Designing a nanobody against the methyltransferase CheR

A valine near the end of a helix, with two arginines close by and a loop just beyond, marks our site on the chemotaxis protein methyltransferase CheR from Gemmataceae. The sequence used may be just one domain of the protein.

Target: MPGPKMSTLRELAHEACTLFTRASSKNRAGRHLEAGEPTSRAVEVIAQATDEIDRRLQALANLITTPPATRVLCVDDNRDVADSEADLLRIVGFVALACYSGASALSEAPAFRPTLCLIDLNMPGMDGDELAMRLRVQLQPPLRLMAITARDDEASRARIRAAGFDLHLVKPVDPQKLLALVDRR

Starting nanobody: QVQLQESGGGLVQAGGSLRLSCAASGRTSSLYIMGWFRQAPGKEREFVTAILLSDGYTNYADSVKGRFTISRDNAKNTAYLQMNSLKPEDTAVYYCAGVRPGGYIFREEDNYWGQGTQVTVSS

Numbering runs sequentially along each chain rather than by an antibody scheme. Residues numbered above 123 belong to the target, and the rest to the binder unless stated otherwise. All structures and outcomes here are computed, and none has been confirmed by experiment.

That valine is Val137. At the start, CDR1 and CDR2 lie against its helix, while CDR3 reaches from the helix to the loop running from Leu139 to Leu143. Each variant is made from, and compared with, the best design so far, called the parent.

1. Q: Does G103L/Y104W/I105Y leave predicted binding intact? A: No, it impairs it severely, and the variant cannot be placed on the target with confidence. In the parent's CDR3, Gly103 grazes Arg136, Tyr104 packs against Arg136 and Leu143 and hydrogen-bonds to the Leu143 backbone, and Ile105 rests on Val137. Enlarging three consecutive residues may overcrowd this stretch.

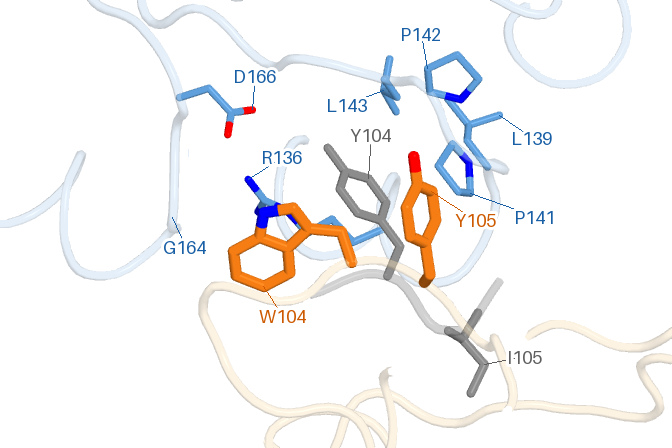
Y104W/I105Y laid onto the parent's pose near Arg136, Pro141 and Leu143, with old side chains gray, new ones orange and target residues blue. These views use one predicted model apiece and draw its polar contacts as dashes; the text counts only contacts that most of the models share.

2. Q: Is the predicted effect of D55N/G102N/E108S on affinity enhancing, neutral or detrimental? A: Strongly detrimental, with no reliable pose. Asp55 in CDR2 forms a salt bridge with Arg134 that neutral asparagine cannot keep, although it would ease repulsion from Glu130. In CDR3, Gly102 only brushes Arg136 and Gly164, and Glu108 has no steady contact. Lost charge or lost glycine flexibility could be responsible.

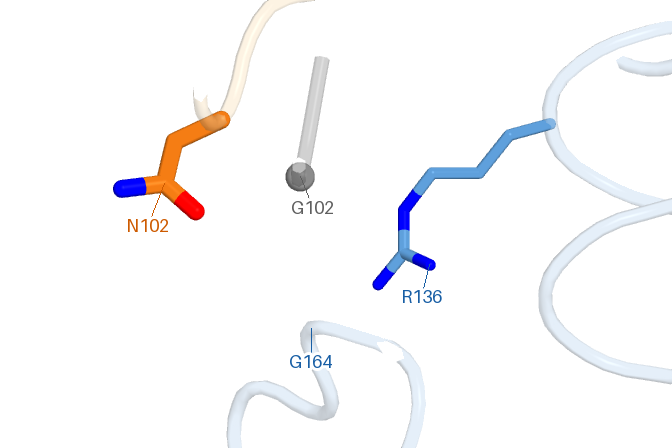
G102N laid onto the parent's pose beside Arg136 and Gly164.

3. Q: Would I105L tighten or loosen the modelled grip? A: Loosen it. Ile105 packs on Val137 and shares a backbone hydrogen bond with Arg136, whereas leucine keeps neither and merely skims Arg136. Tyr104 switches its hydrogen bond from Leu143 to Leu139, and Arg107 approaches the like-charged Arg136. Since the two side chains are isomers, isoleucine's branching near the backbone probably helps seat CDR3.

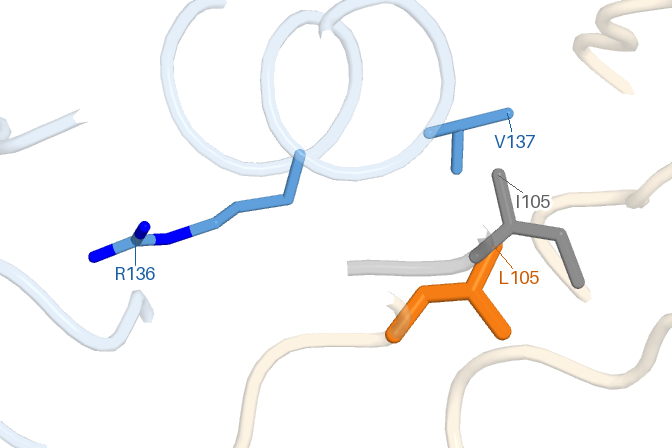
I105L beside Arg136 and Val137.

4. Q: The claim is that Y32D/A50V/F106S is predicted to bind better than the parent. Agree or disagree? A: Disagree; it is expected to bind worse. In CDR1, Asp32 trades packing on Met133 for a salt bridge with Arg136, and in CDR2, Val50 gains packing on Val137, which Ile105 loses. Ser106 hydrogen-bonds to Gln140 and touches Pro141, but gives up the phenylalanine's spread across Gln138, Leu139 and Gln140. The new polar contacts apparently do not repay the loss of two aromatic rings.

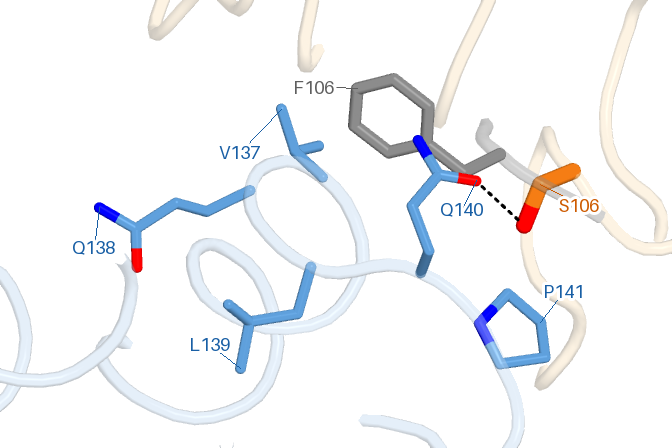
F106S against the target stretch from Val137 to Pro141.

5. Q: Does predicted binding survive A50P/Y57F/P101D? A: Yes, and it improves, so this variant becomes the parent. Pro50 packs on Val137, which alanine hardly reached. Phe57, also in CDR2, keeps Arg134 and Val137 but releases the target's Leu106. Asp101 in CDR3 only grazes Ala162, yet its neighbor Gly102 gains a backbone hydrogen bond to that residue, perhaps because removing proline frees the loop. Tyr104 now bonds to the Leu139 backbone, and Asn59 shifts its bond from the backbone of Val137 to that of Gln138. No single substitution can take the credit.

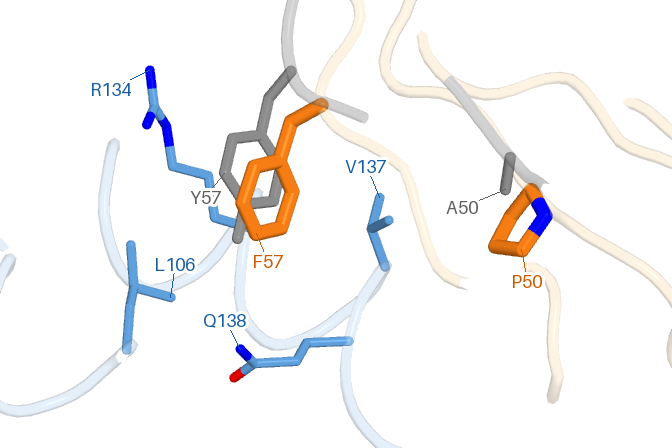
Y57F/A50P beside the target's Leu106, Arg134, Val137 and Gln138.

6. Q: How would you classify the computed effect of P50A/F57Y/F106L on affinity? A: Strongly detrimental. Ala50 retreats from Val137, while Tyr57 regains the target's Leu106 and hydrogen-bonds to Gln138. The binder's Leu106 holds only Gln140, where phenylalanine also covered Leu139 and Pro141. Tyr32 leaves Met133, and the hydrogen bonds from Asn59 to Gln138 and Gly102 to Ala162 disappear. Extra packing by Ile33 and Leu52 evidently does not compensate.

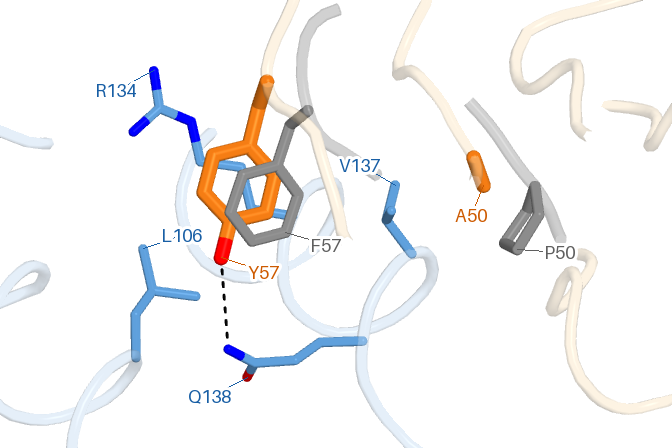
F57Y/P50A beside the target's Leu106, Arg134, Val137 and Gln138.

7. Q: Should I33V/G102Q/Y104I tighten or loosen the predicted hold? A: Loosen it greatly, leaving the pose uncertain. Valine shortens the CDR1 side chain that rests on Val137, and glutamine adds bulk where Gly102 meets Ala162. Isoleucine has neither the ring that Tyr104 lays against Arg136, Pro141 and Leu143 nor a hydroxyl for the Leu139 backbone. Any of these might contribute.

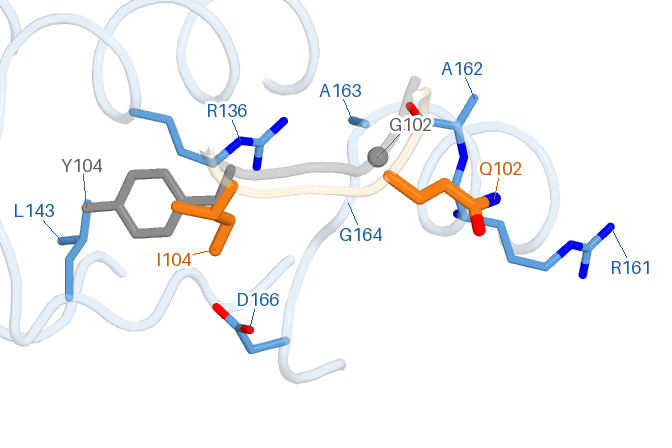
Y104I/G102Q near Arg136, Leu143, Ala162 and Gly164.

8. Q: Someone claims that L52R/F57L/F106L beats the parent in predicted binding. Do you agree? A: No, it comes out far worse, with no dependable pose. Arginine replaces the CDR2 leucine that packs on Met133, putting positive charge near an already basic helix. Leucines replace the rings covering Arg134 and Val137 on one side and the target loop on the other. Hydrophobicity without the flat shape may be insufficient.

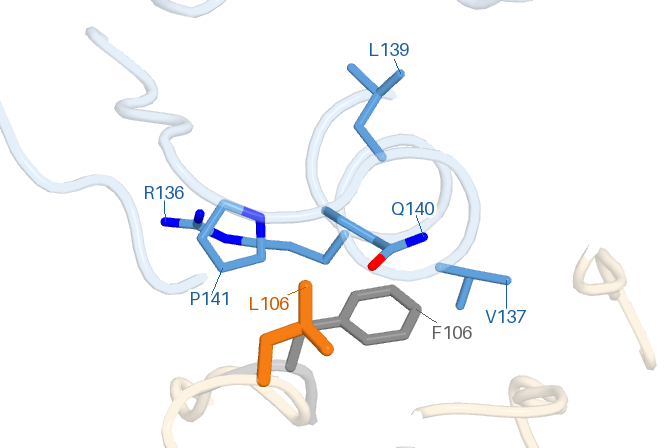
F106L laid onto the parent's pose beside Leu139, Gln140 and Pro141.

9. Q: Does I33K/D55E/T58W preserve modelled binding? A: No, it badly impairs it, and no convincing complex emerges. Lysine puts a charge where Ile33 meets the nonpolar Val137. Glutamate retains the charge that pairs Asp55 with Arg134 but lengthens its reach, and tryptophan is far larger than Thr58, which just touches Val137 from CDR2. The lysine is a plausible culprit, though it is not tested alone.

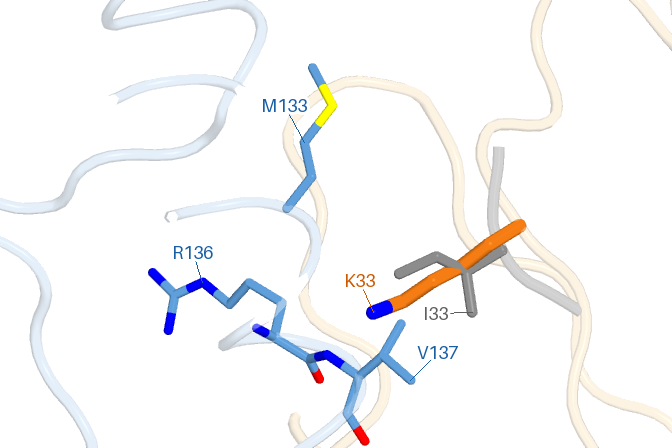
I33K laid onto the parent's pose near Met133, Arg136 and Val137.

10. Q: Is Y104E expected to enhance affinity, reduce it or make no difference? A: Reduce it sharply, and the pose becomes unreliable. Glutamate might seem a natural partner for Arg136, but Tyr104 also packs on nonpolar Pro141 and Leu143 and bonds to the Leu139 backbone. A carboxylate can neither supply that surface nor donate a hydrogen bond. This lone substitution suggests that the position needs those features more than an opposite charge.

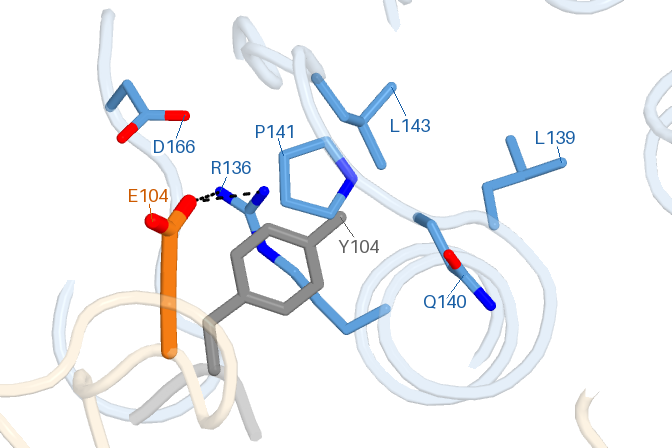
Y104E among Arg136, Leu139, Pro141, Leu143 and Asp166.

11. Q: Would F57Y/Y104G/R107N make the computed grip tighter or looser? A: Much looser, without a trustworthy pose. Glycine removes the whole Tyr104 side chain, and asparagine gives up the parent's salt bridge from Arg107 to Asp166, along with its repulsion from Arg136. Tyrosine at 57 packs on the helix in earlier designs, so the CDR3 changes are the likelier cause.

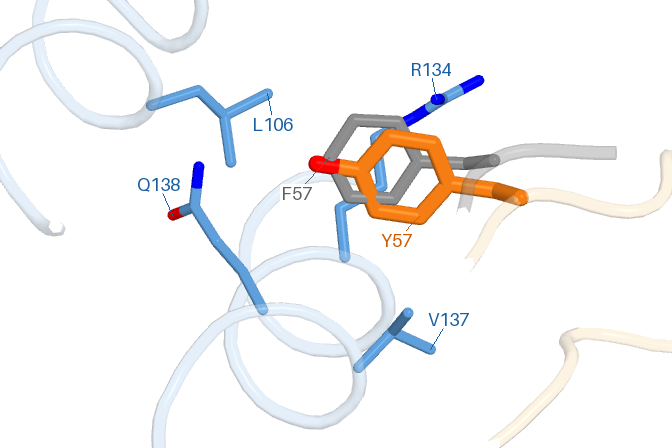
F57Y beside the target's Leu106, Arg134, Val137 and Gln138.

12. Q: Agree or disagree that I33L/F57E/Y104F is a better predicted binder than the parent? A: Disagree; it is far worse, and its placement is uncertain. Leucine reshapes the Ile33 contact with Val137, and glutamate replaces the Phe57 ring with a charge that might suit Arg134 but hardly Val137. Phe104 keeps a ring but lacks the hydroxyl for bonding to Leu139. The importance of that hydroxyl alone remains unsettled.

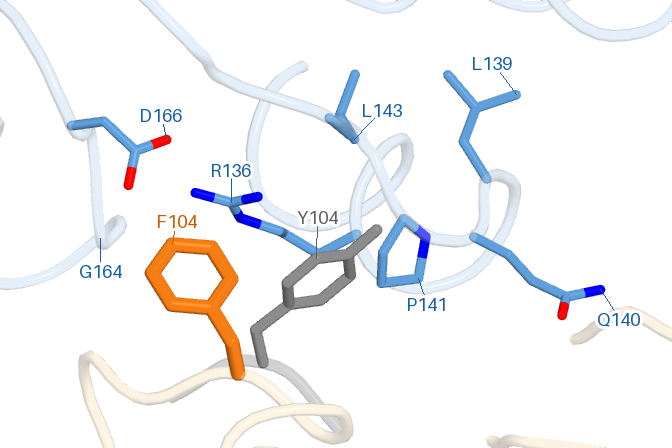
Y104F laid onto the parent's pose near Arg136, Leu139, Pro141 and Leu143.

13. Q: Does F106Y leave predicted binding intact? A: Yes, and it improves it, giving a new parent. Tyrosine retains the packing on Leu139, Gln140 and Pro141, and adds both packing on Val137 and a hydrogen bond to its backbone. Asn59 also regains its bond to that backbone. Carbonyls at the end of a helix often lack partners, which probably explains the value of one added hydroxyl.

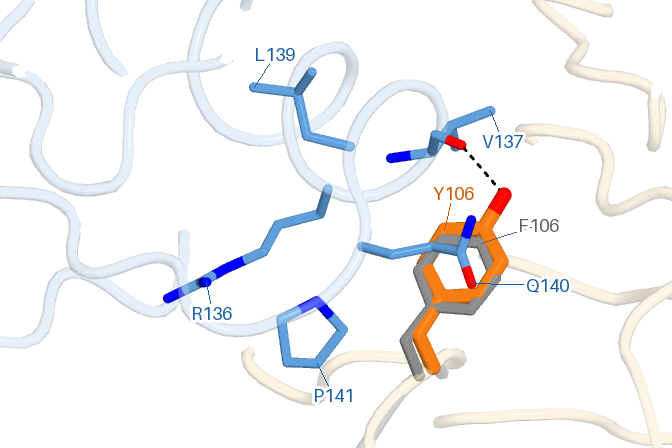
F106Y beside Val137, Leu139, Gln140 and Pro141.

14. Q: Would you call the modelled effect of Y32F/L52Q/Y106R enhancing, neutral or detrimental? A: Strongly detrimental, with no credible pose. Tyr32 and Leu52 both pack on Met133; the first loses its hydroxyl and the second turns polar. Arginine can donate hydrogen bonds, but it lacks the Tyr106 ring and adds positive charge near a basic site. Weaker packing in both places is a reasonable guess.

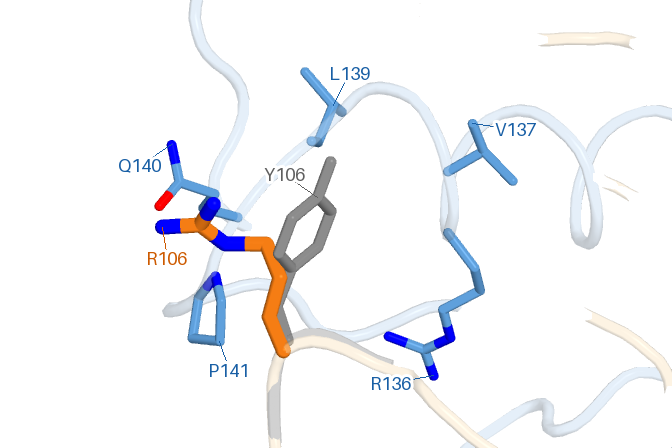
Y106R laid onto the parent's pose near Arg136, Val137 and Gln140.

15. Q: Will G102A tighten or loosen the predicted grip? A: Loosen it drastically, to the point that the pose is in doubt. Gly102 hydrogen-bonds to Ala162, backbone to backbone, and alanine adds just a methyl group. Either there is no room for it or the loop needs a conformation that favors glycine. Both readings fit the poor variants carrying asparagine or glutamine here.

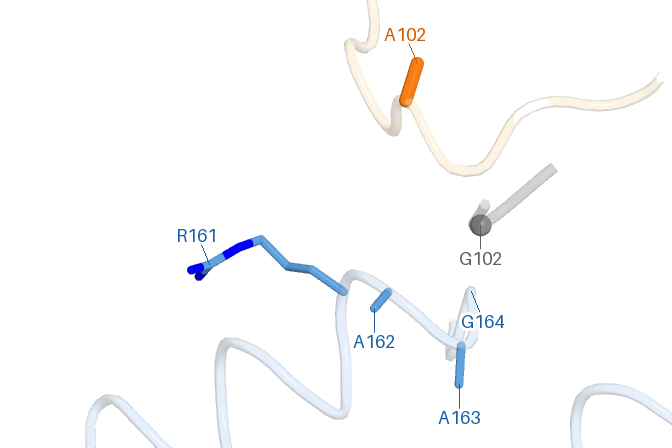
G102A laid onto the parent's pose beside Arg161, Ala162, Ala163 and Gly164.

16. Q: Suppose we claim that Y32W/T58S/Y106F improves on the parent's expected binding. Agree or disagree? A: Disagree; it is predicted to bind worse. Trp32 keeps Met133 and adds Ala163, while Ser58, like threonine, scarcely meets Val137. Phe106 still covers the target loop but loses its packing and hydrogen bond at Val137, and Asn59 loses its bond there too. This mirrors variant 13, making the missing hydroxyl the likely cause.

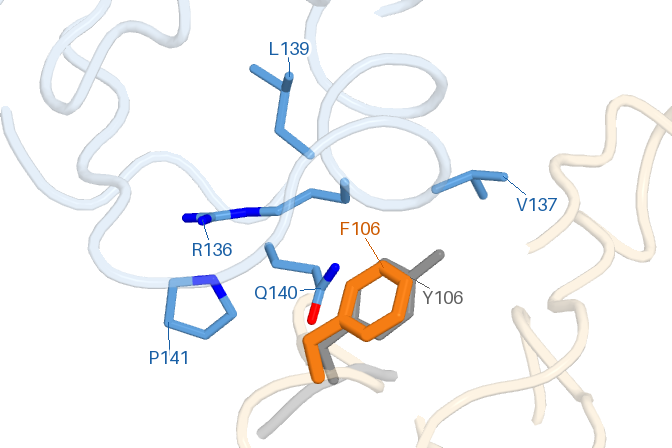
Y106F beside Val137, Leu139, Gln140 and Pro141.

The best design overall is variant 13, carrying A50P/Y57F/P101D/F106Y. It is predicted to bind far better than the starting nanobody, with a confidently modelled interface.

Final nanobody: QVQLQESGGGLVQAGGSLRLSCAASGRTSSLYIMGWFRQAPGKEREFVTPILLSDGFTNYADSVKGRFTISRDNAKNTAYLQMNSLKPEDTAVYYCAGVRDGGYIYREEDNYWGQGTQVTVSS

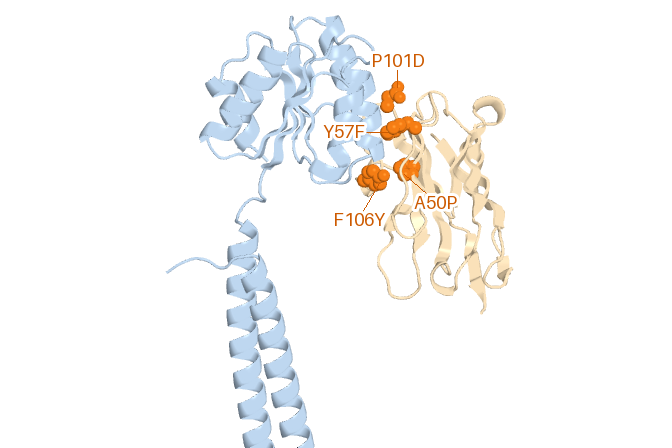
The final complex, with the target pale blue, the binder pale orange and side chains that differ from the start shown as orange spheres.

What, then, does this target want from a binder? The predictions favor nonpolar packing around Val137, supplied by Ile33, Phe57 and Tyr106, with hydrogen bonds from Asn59 and Tyr106 to the backbone at the helix end. Tyr32 and Leu52 cover Met133, Asp55 pairs with Arg134, and framework Phe47 touches Gln140. Pro50, Phe57 and Asp101 are supported as a set.

The clearest preferences lie in CDR3: glycine at 102 for a close approach to Ala162, tyrosine at 104 to span Arg136 and the target loop, and tyrosine at 106 for both its ring and its hydroxyl. Isoleucine is preferred to leucine at 105, as tested in the starting design. The predictions argue against adding a side chain at 102, giving up either ring at 104 or 106, and exchanging packing residues for charged ones simply because arginines are nearby.